A surface that mixes exposed hydrocarbon with a row of glutamates sets a binder an awkward problem: it has to cover the greasy parts without stranding charges away from water. That is the situation on this HicB-like antitoxin domain-containing protein from the Parcubacteria group, where the site spans helices and neighbouring strands. The binder is a nanobody, numbered sequentially along its chain rather than by an antibody scheme. All structures and binding outcomes here are computed estimates, and none has been measured.

Target sequence: MHKNVNFSLPVMITKQNKRFVAYTPALDIATSGKTEKEVKKRFSEIVKLFLEEIIEAGTVSDVLTELGWKKEKESWTPPRVVSSLALSLQVRAFA

Starting nanobody: QVQLQESGGGLVQAGGSLRLSCAASGSIISDLYVDWDRQAPGKQRELVATISRSGRTKYADSVKGRFTISRDNAKNTVYLQMNSLKPEDTAVYYCNAKSFSRGEMGEDYWGQGTQVTVSS

Modelled complex:
Amino acid sequence: MHKNVNFSLPVMITKQNKRFVAYTPALDIATSGKTEKEVKKRFSEIVKLFLEEIIEAGTVSDVLTELGWKKEKESWTPPRVVSSLALSLQVRAFA
Amino acid sequence: QVQLQESGGGLVQAGGSLRLSCAASGSIISDLYVDWDRQAPGKQRELVATISRSGRTKYADSVKGRFTISRDNAKNTVYLQMNSLKPEDTAVYYCNAKSFSRGEMGEDYWGQGTQVTVSS
Repeated sequence: MHKNVNFSLPVMITKQNKRFVAYTPALDIATSGKTEKEVKKRFSEIVKLFLEEIIEAGTVSDVLTELGWKKEKESWTPPRVVSSLALSLQVRAFA
Repeated sequence: QVQLQESGGGLVQAGGSLRLSCAASGSIISDLYVDWDRQAPGKQRELVATISRSGRTKYADSVKGRFTISRDNAKNTVYLQMNSLKPEDTAVYYCNAKSFSRGEMGEDYWGQGTQVTVSS
């Protein structure tokens, strides 16, 4: 018997050349699309498929715990994005 | 690169059977989530059958009991066995495969389609 579970995931969308890439650190999965609308749709589809597969395999607890999720009573909470930074770095190149 | 090649379509009388094949190259078929979709003239594309990477199958209500999706890992091929065909099954049938492994870019692949025509 399936339960409907509502939650939200942190998703980062970047543009690479002429494609958009969506990624979530909560599951470590990504996909791409030609438009932002397309990549959001594709990303929702593969997240749903990924979660359905671990439910069917009975590996939800192992997989989500490894990914840093916390189980609270009857639900799972994804890792929380606390901040997002643009880190400035200088890397020395050797010639 | 992953390529999908459909085959097995054709003209068949109502009540007949056909087996569609979706042969994959460039990837191992059991690493992919594979659908058969179909699109009839003037209608939207609809999901027909799905086989997950673990081998679990799902079917649209309109084909349950008549169609069977299966996978042969040795031939790197997914099949759609279509029995008790009806004129309403007339459509172009497409193989779609998805990858969504952790740490890799998820991809979506489509075959070119194969025509199934069921005469009354």

At the start, the nanobody's CDR3 lies across the target's helical hydrophobic residues and hydrogen-bonds to a strand, while R53, R56 and K58 in CDR2 form salt bridges with target glutamates. Every change is to the nanobody, and each trial is built on and compared with the best design so far.

Trial 1 makes F100P and D108K in CDR3. F100 rests on target I46, L49, F50 and E53, while D108 only grazes target R42. Predicted affinity falls, and the variant has no reliable binding pose. Proline probably cannot replace the ring's broad hydrophobic surface, and lysine may also be repelled by R42.

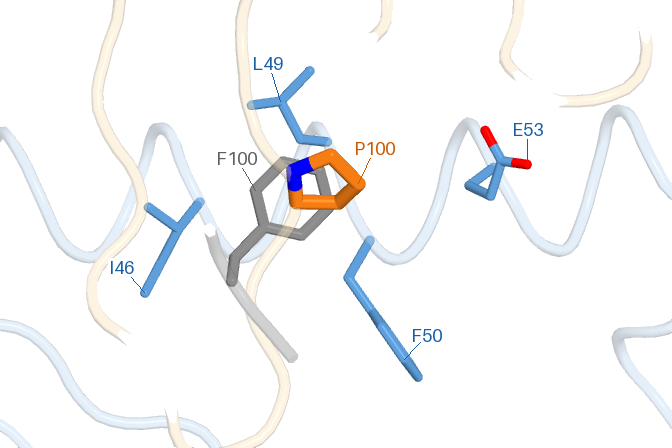
F100P beside target I46, L49, F50 and E53, with the old side chain gray, the new one orange and target residues blue. Each close-up shows one of several predicted models, with close polar atoms joined by dashes; the description keeps to bonds found in a majority of the models.

Trial 2 pairs M105N with D108Y. In CDR3, M105 lies against target V21, A30 and T31, and D108 is at the edge of target R42. Predicted binding is about the same, so neither change is kept. N105 hardly reaches the strand, whereas Y108 contacts target R42, E45 and I46. A loss at one position may be cancelling a gain at the other.

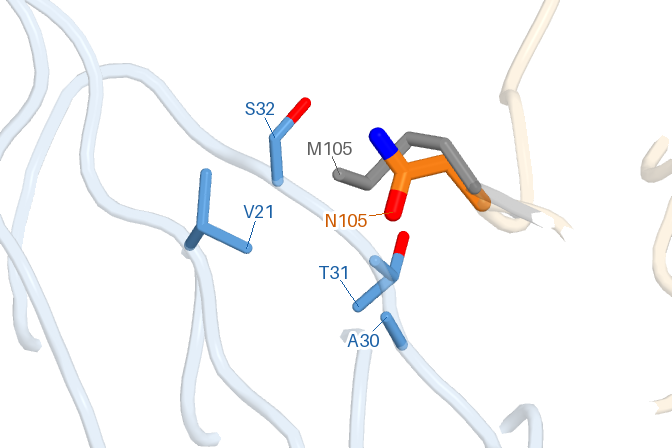
M105N with target V21, A30, T31 and S32.

Trial 3 combines S52R, at a CDR2 serine that brushes target E53, with F100P, at the ring covering target I46, L49 and F50. The variant is a poorer predicted binder and cannot be placed with confidence. Losing the ring is the shared suspect with trial 1, though arginine could also crowd CDR2.

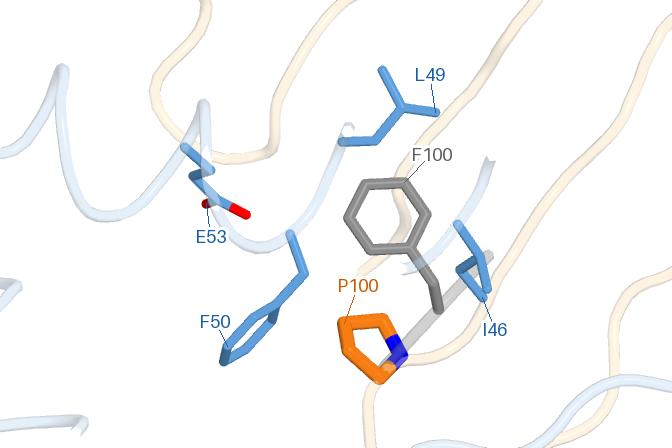
F100P with target I46, L49, F50 and E53.

Trial 4 tries Y33R and G103N. Y33 in CDR1 leans on target L49, and G103 in CDR3 makes a backbone hydrogen bond with target D28. Predicted binding is weaker, with no dependable pose. Arginine may cover leucine less well than tyrosine does, or the loop may need glycine's flexibility to meet the strand.

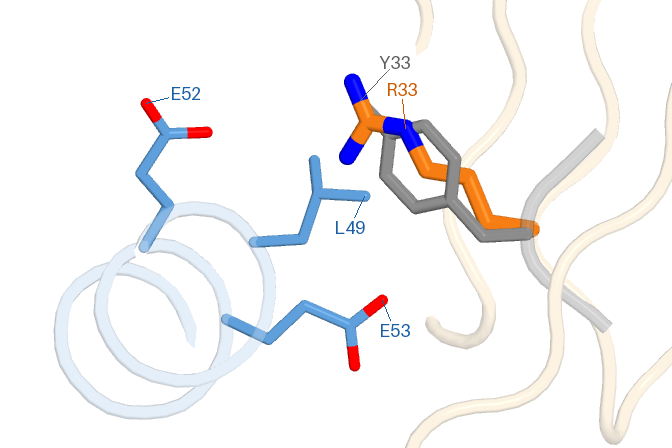
Y33R with target L49, E52 and E53.

Trial 5 makes S54L and G106A. S54 in CDR2 has no consistent target contact, while the backbone of G106 in CDR3 hydrogen-bonds to target A30 and T31. Predicted affinity rises, and both changes are carried forward. L54 lies on target E53, E56 and A57, and A106 keeps the backbone bonds while adding packing against target T31 and I46. Both plausibly fill spare space, since even glutamate has a hydrocarbon stem to pack against. The nanobody's K58 loses its salt bridge to target E56.

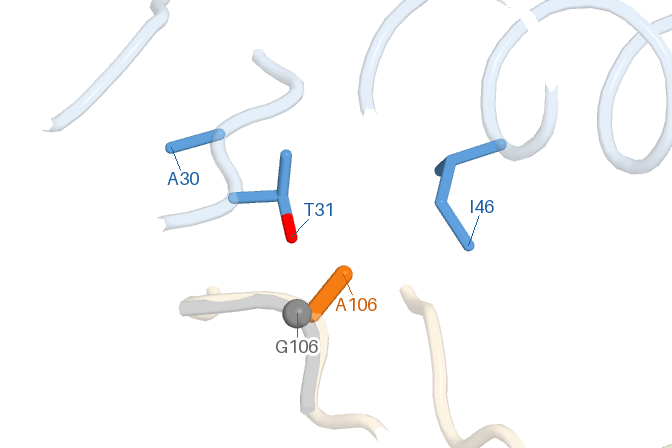
G106A with target A30, T31 and I46.

Trial 6 introduces Y33I and K98I. Y33 contacts target L49, and K98 in CDR3 lightly touches target E45, I46 and L49. This design is predicted to bind much worse and finds no convincing pose. Isoleucine is hydrophobic, but it is short and branches near the backbone, so it may lack the reach of either original residue.

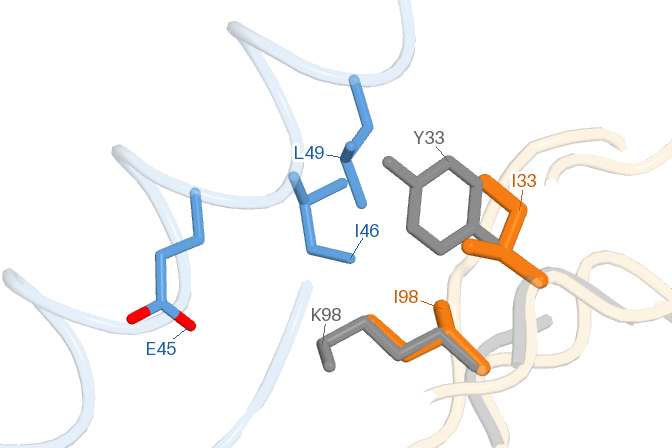
K98I and Y33I laid onto the earlier design's pose, with target E45, I46 and L49.

Trial 7 tests L54Q with G103N. L54 sits on target E53, E56 and A57, and G103 bonds through its backbone to target D28. Predicted affinity falls, and the pose is uncertain. Glutamine makes a hydrophobic contact polar, but G103N also appeared in trial 4, so either could be responsible.

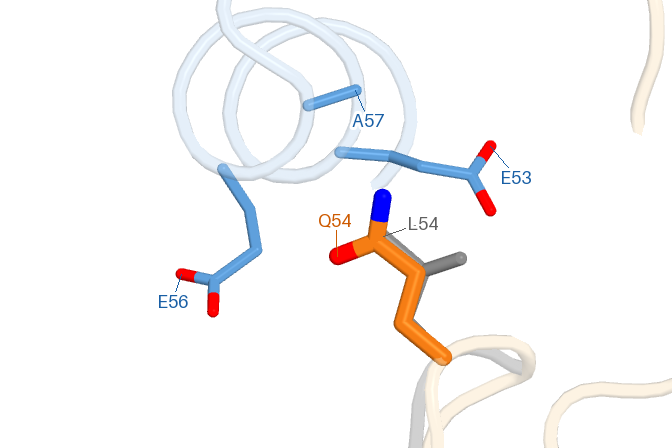
L54Q with target E53, E56 and A57.

Trial 8 makes R53S, L54Y and G103R. R53 forms a salt bridge with target E53, L54 lies on the same helix, and G103 pairs with target D28. Predicted binding is far weaker, with no trustworthy pose. Removing a charge pair and enlarging two closely placed residues could each hurt, and their effects cannot be separated.

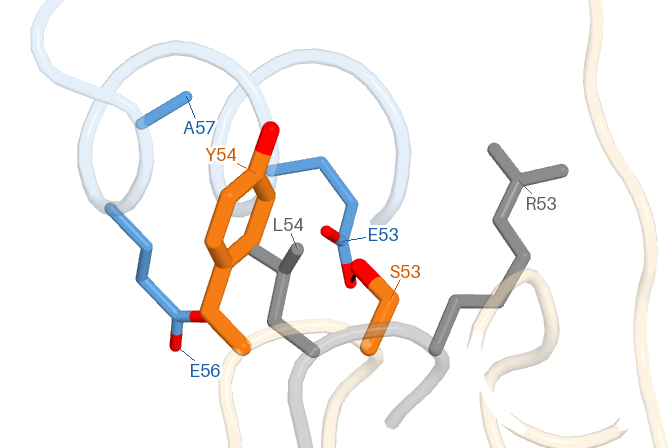
L54Y and R53S with target E53, E56 and A57.

Trial 9 combines I28P and D108Y. The nanobody's I28, in CDR1, makes no lasting target contact, and D108 now forms a salt bridge with target R42. The result is a better predicted binder and becomes the best design so far. Y108 packs against target R42 and I46 and hydrogen-bonds to E45 and the R42 backbone, which probably outweighs the lost salt bridge. P28 stays off the target, so any contribution from it would be indirect.

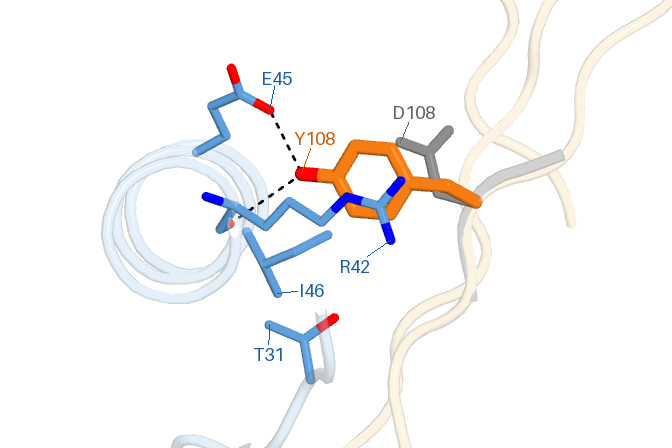
D108Y with target T31, R42, E45 and I46.

Trial 10 tries L54F and R102K. L54 covers target E53, E56 and A57, while R102 in CDR3 lies on target F50 and L67 and forms a salt bridge with E66. Predicted affinity falls sharply. F54 retains only E53, and K102 keeps the salt bridge but loses the packing. Charge alone may not be enough at 102, where arginine's flat end can cover hydrophobic surface, though the poorer fit at 54 could matter as much.

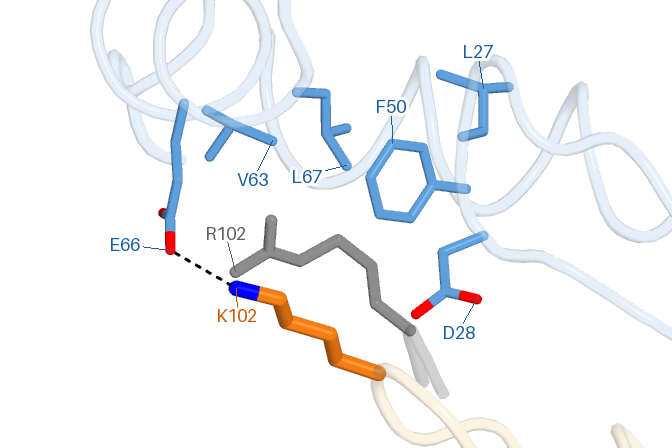
R102K with target L27, D28, F50, V63, E66 and L67.

Trial 11 makes S52T and Y108D. S52 hydrogen-bonds to target E56, and Y108 engages target R42, E45 and I46. The variant is predicted to bind worse. T52 and D108 only skim the target, and the nanobody's K98 loses its packing on target I46. This fits the idea that tyrosine helps cover that end of the helix, although a hydrogen bond at 52 is lost too.

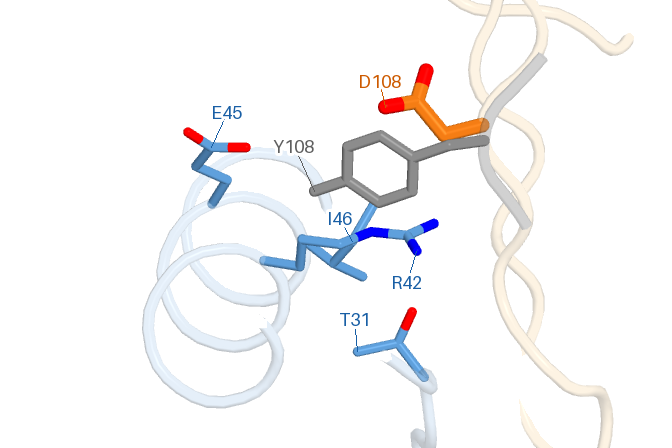
Y108D with target T31, R42, E45 and I46.

Trial 12 brings G55S, E104S and M105I. G55 in CDR2 grazes target E56, E104 in CDR3 grazes target A30, and M105 rests on target V21, A30 and T31. Predicted binding is weaker. Neither serine gains a contact, and I105 loses A30, although the nanobody's R102 picks up target D28. Flexible methionine may follow the strand surface better than isoleucine, but these small shifts do not settle the cause.

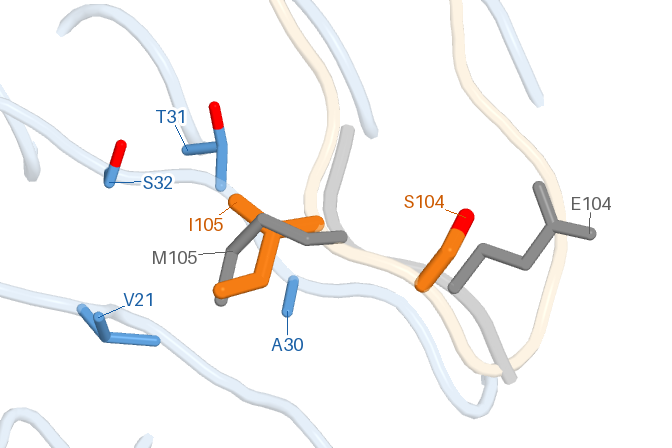
M105I and E104S with target V21, A30, T31 and S32.

Trial 13 makes K58R, K98V and E104M. K58 and E104 are in slight contact with target E52 and A30 respectively, while K98 now packs on target I46 and L49. This is a much poorer predicted binder, without a credible pose. As in trial 6, a short branched residue replaces K98, which suggests that lysine's long stem, or its charge near target E45, is useful.

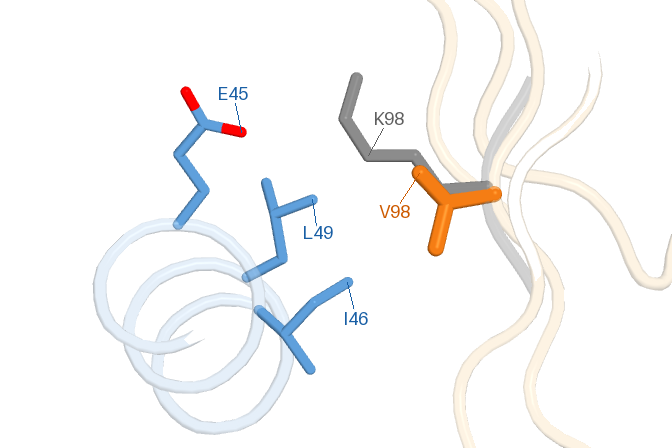
K98V laid onto the earlier design's pose, with target E45, I46 and L49.

Trial 14 restores two starting residues with L54S and Y108D. L54 contacts target E53, E56 and A57, and Y108 contacts target R42, E45 and I46. Predicted affinity falls steeply. S54 hydrogen-bonds to E56, but the nanobody's S52 loses its own bond there, and D108 scarcely reaches R42. The drop exceeds that in trial 11, which shares Y108D, pointing to a contribution from leucine's packing.

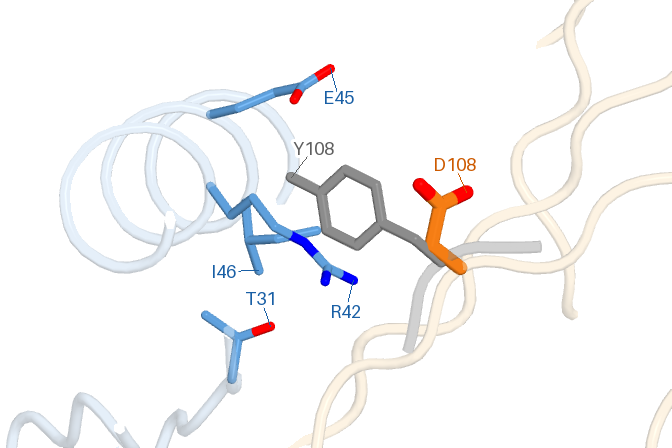
Y108D with target T31, R42, E45 and I46.

Trial 15 combines S52P, F100Y and S101G. S52 hydrogen-bonds to target E56, F100 covers target I46, L49 and F50, and S101 in CDR3 brushes target D28. Predicted binding is stronger, and all three changes are kept. Y100 preserves the packing and adds a hydrogen bond to target E53, a likely benefit. P52 has no stable contact and G101 only skims target D28 and I29, so they may act through loop shape. The gain comes even though the nanobody's R56 loses its packing and salt bridge with target E56.

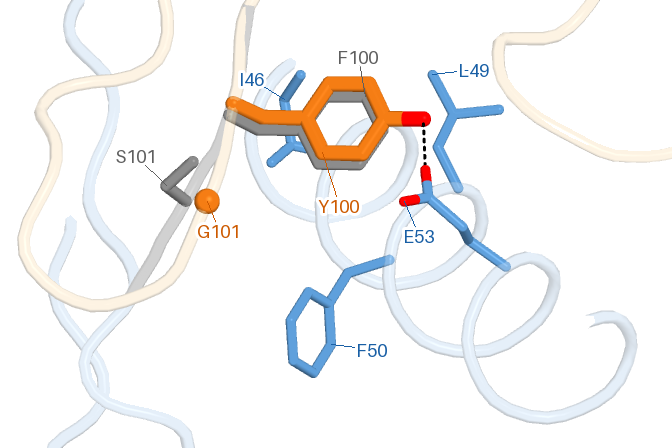
F100Y and S101G with target I46, L49, F50 and E53.

Trial 16 tests R53F and Y100S. Both old residues engage target E53, by a salt bridge and a hydrogen bond respectively, and Y100 also covers target I46, L49 and F50. The design is predicted to bind far worse, with no well-defined pose. Serine probably leaves the hydrophobic patch bare, and phenylalanine offers the glutamate no charge partner.

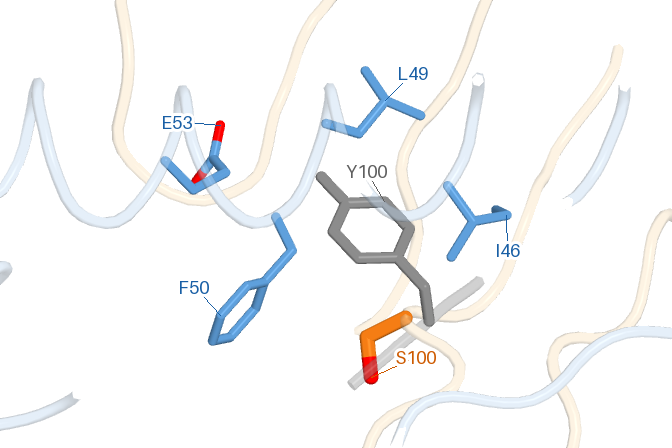
Y100S with target I46, L49, F50 and E53.

Trial 17 makes G55N and R102E. G55 lies at the fringe of target E56, while R102 contacts target F50, L67 and E66. Predicted binding is much weaker, and no reliable pose emerges. Putting glutamate beside E66 would turn attraction into repulsion, although losing glycine could also strain CDR2.

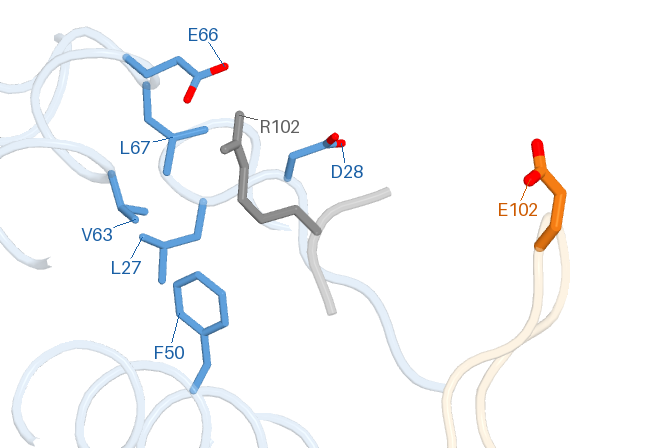
R102E laid onto the earlier design's pose, with target L27, D28, F50, V63, E66 and L67.

Trial 18 pairs L54N with Y100M. L54 rests on target E53, E56 and A57, and Y100 spans the hydrophobic patch and bonds to target E53. Predicted affinity falls a long way. N54 trades packing for a hydrogen bond to E56, and M100 still reaches target I46, L49 and F50 but cannot make the tyrosine's bond. The nanobody's Y33 and K58 gain polar contacts while R53 and A106 lose some packing, an exchange that apparently does not pay.

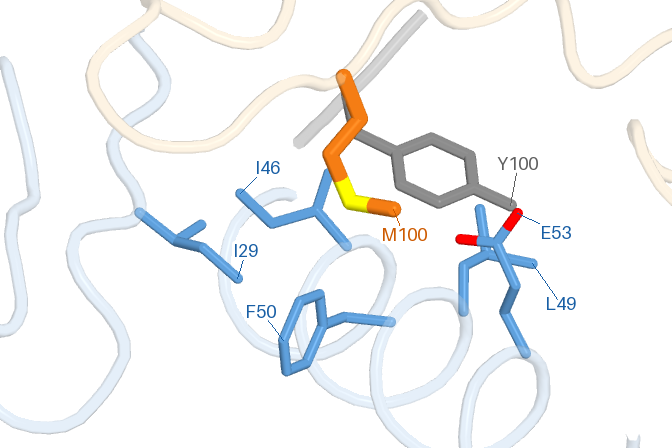
Y100M with target I29, I46, L49, F50 and E53.

Trial 19 tries Y33W and L54S. Y33 leans on target L49, and L54 on target E53, E56 and A57. The variant is a far poorer predicted binder. W33 still contacts L49 and S54 hydrogen-bonds to E56, but the nanobody's R53 and Y100 lose packing on target E53 and F50 respectively. Losing leucine is again a plausible cause, and the larger tryptophan may also displace its neighbours.

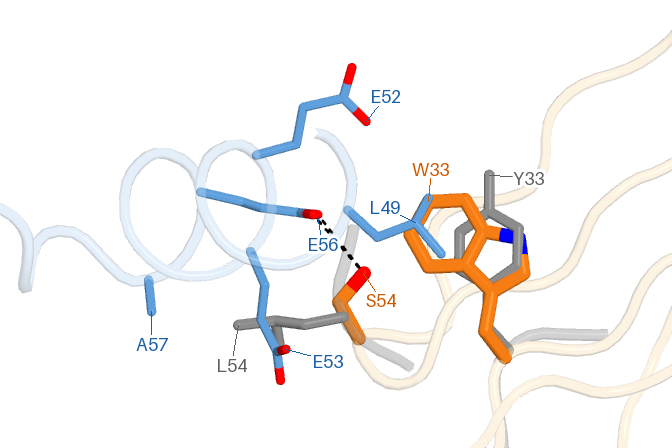
L54S and Y33W with target L49, E52, E53, E56 and A57.

The best design overall comes from trial 15 and carries I28P, S52P, S54L, F100Y, S101G, G106A and D108Y. It is predicted to bind far better than the starting nanobody, with moderate confidence in the modelled interface.

Final nanobody: QVQLQESGGGLVQAGGSLRLSCAASGSPISDLYVDWDRQAPGKQRELVATIPRLGRTKYADSVKGRFTISRDNAKNTVYLQMNSLKPEDTAVYYCNAKSYGRGEMAEYYWGQGTQVTVSS

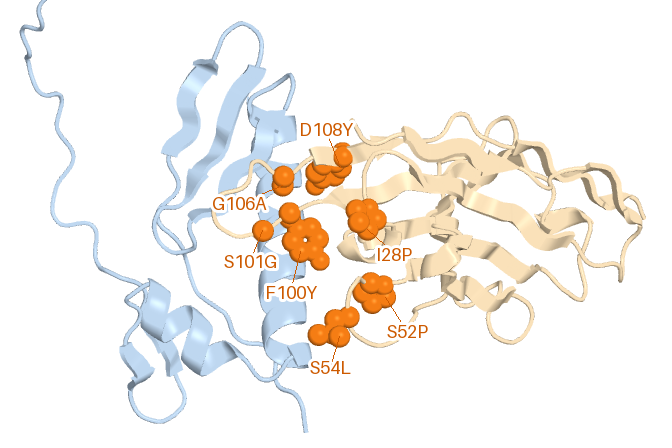
The whole final complex, with the target pale blue, the binder pale orange and side chains that differ from the start as orange spheres.

Since changes always came in groups, the preferences at individual positions are inferences. The predictions favor covering target I46, L49 and F50 with an aromatic ring at nanobody position 100, with tyrosine also reaching target E53. Around it they favor Y33 on target L49, the long stem of K98, and a tyrosine at 108 that both packs and hydrogen-bonds at target R42, E45 and I46. Along the target strand, they favor glycine at 103 and alanine at 106 making backbone bonds, with methionine at 105 lying on target V21, A30 and T31.

On the acidic surfaces, the predictions favor arginines that both pack and pair charges: R53 at target E53, and R102 at target E66, F50 and L67. They also favor leucine at 54, as every variant replacing it with a polar or aromatic residue fares worse. Salt bridges to target E56 and R42 appear expendable. The things to avoid are losing the ring at 100, short branched residues at 98, side chains at 103, an acid at 102, and giving up close packing for an exposed hydrogen bond.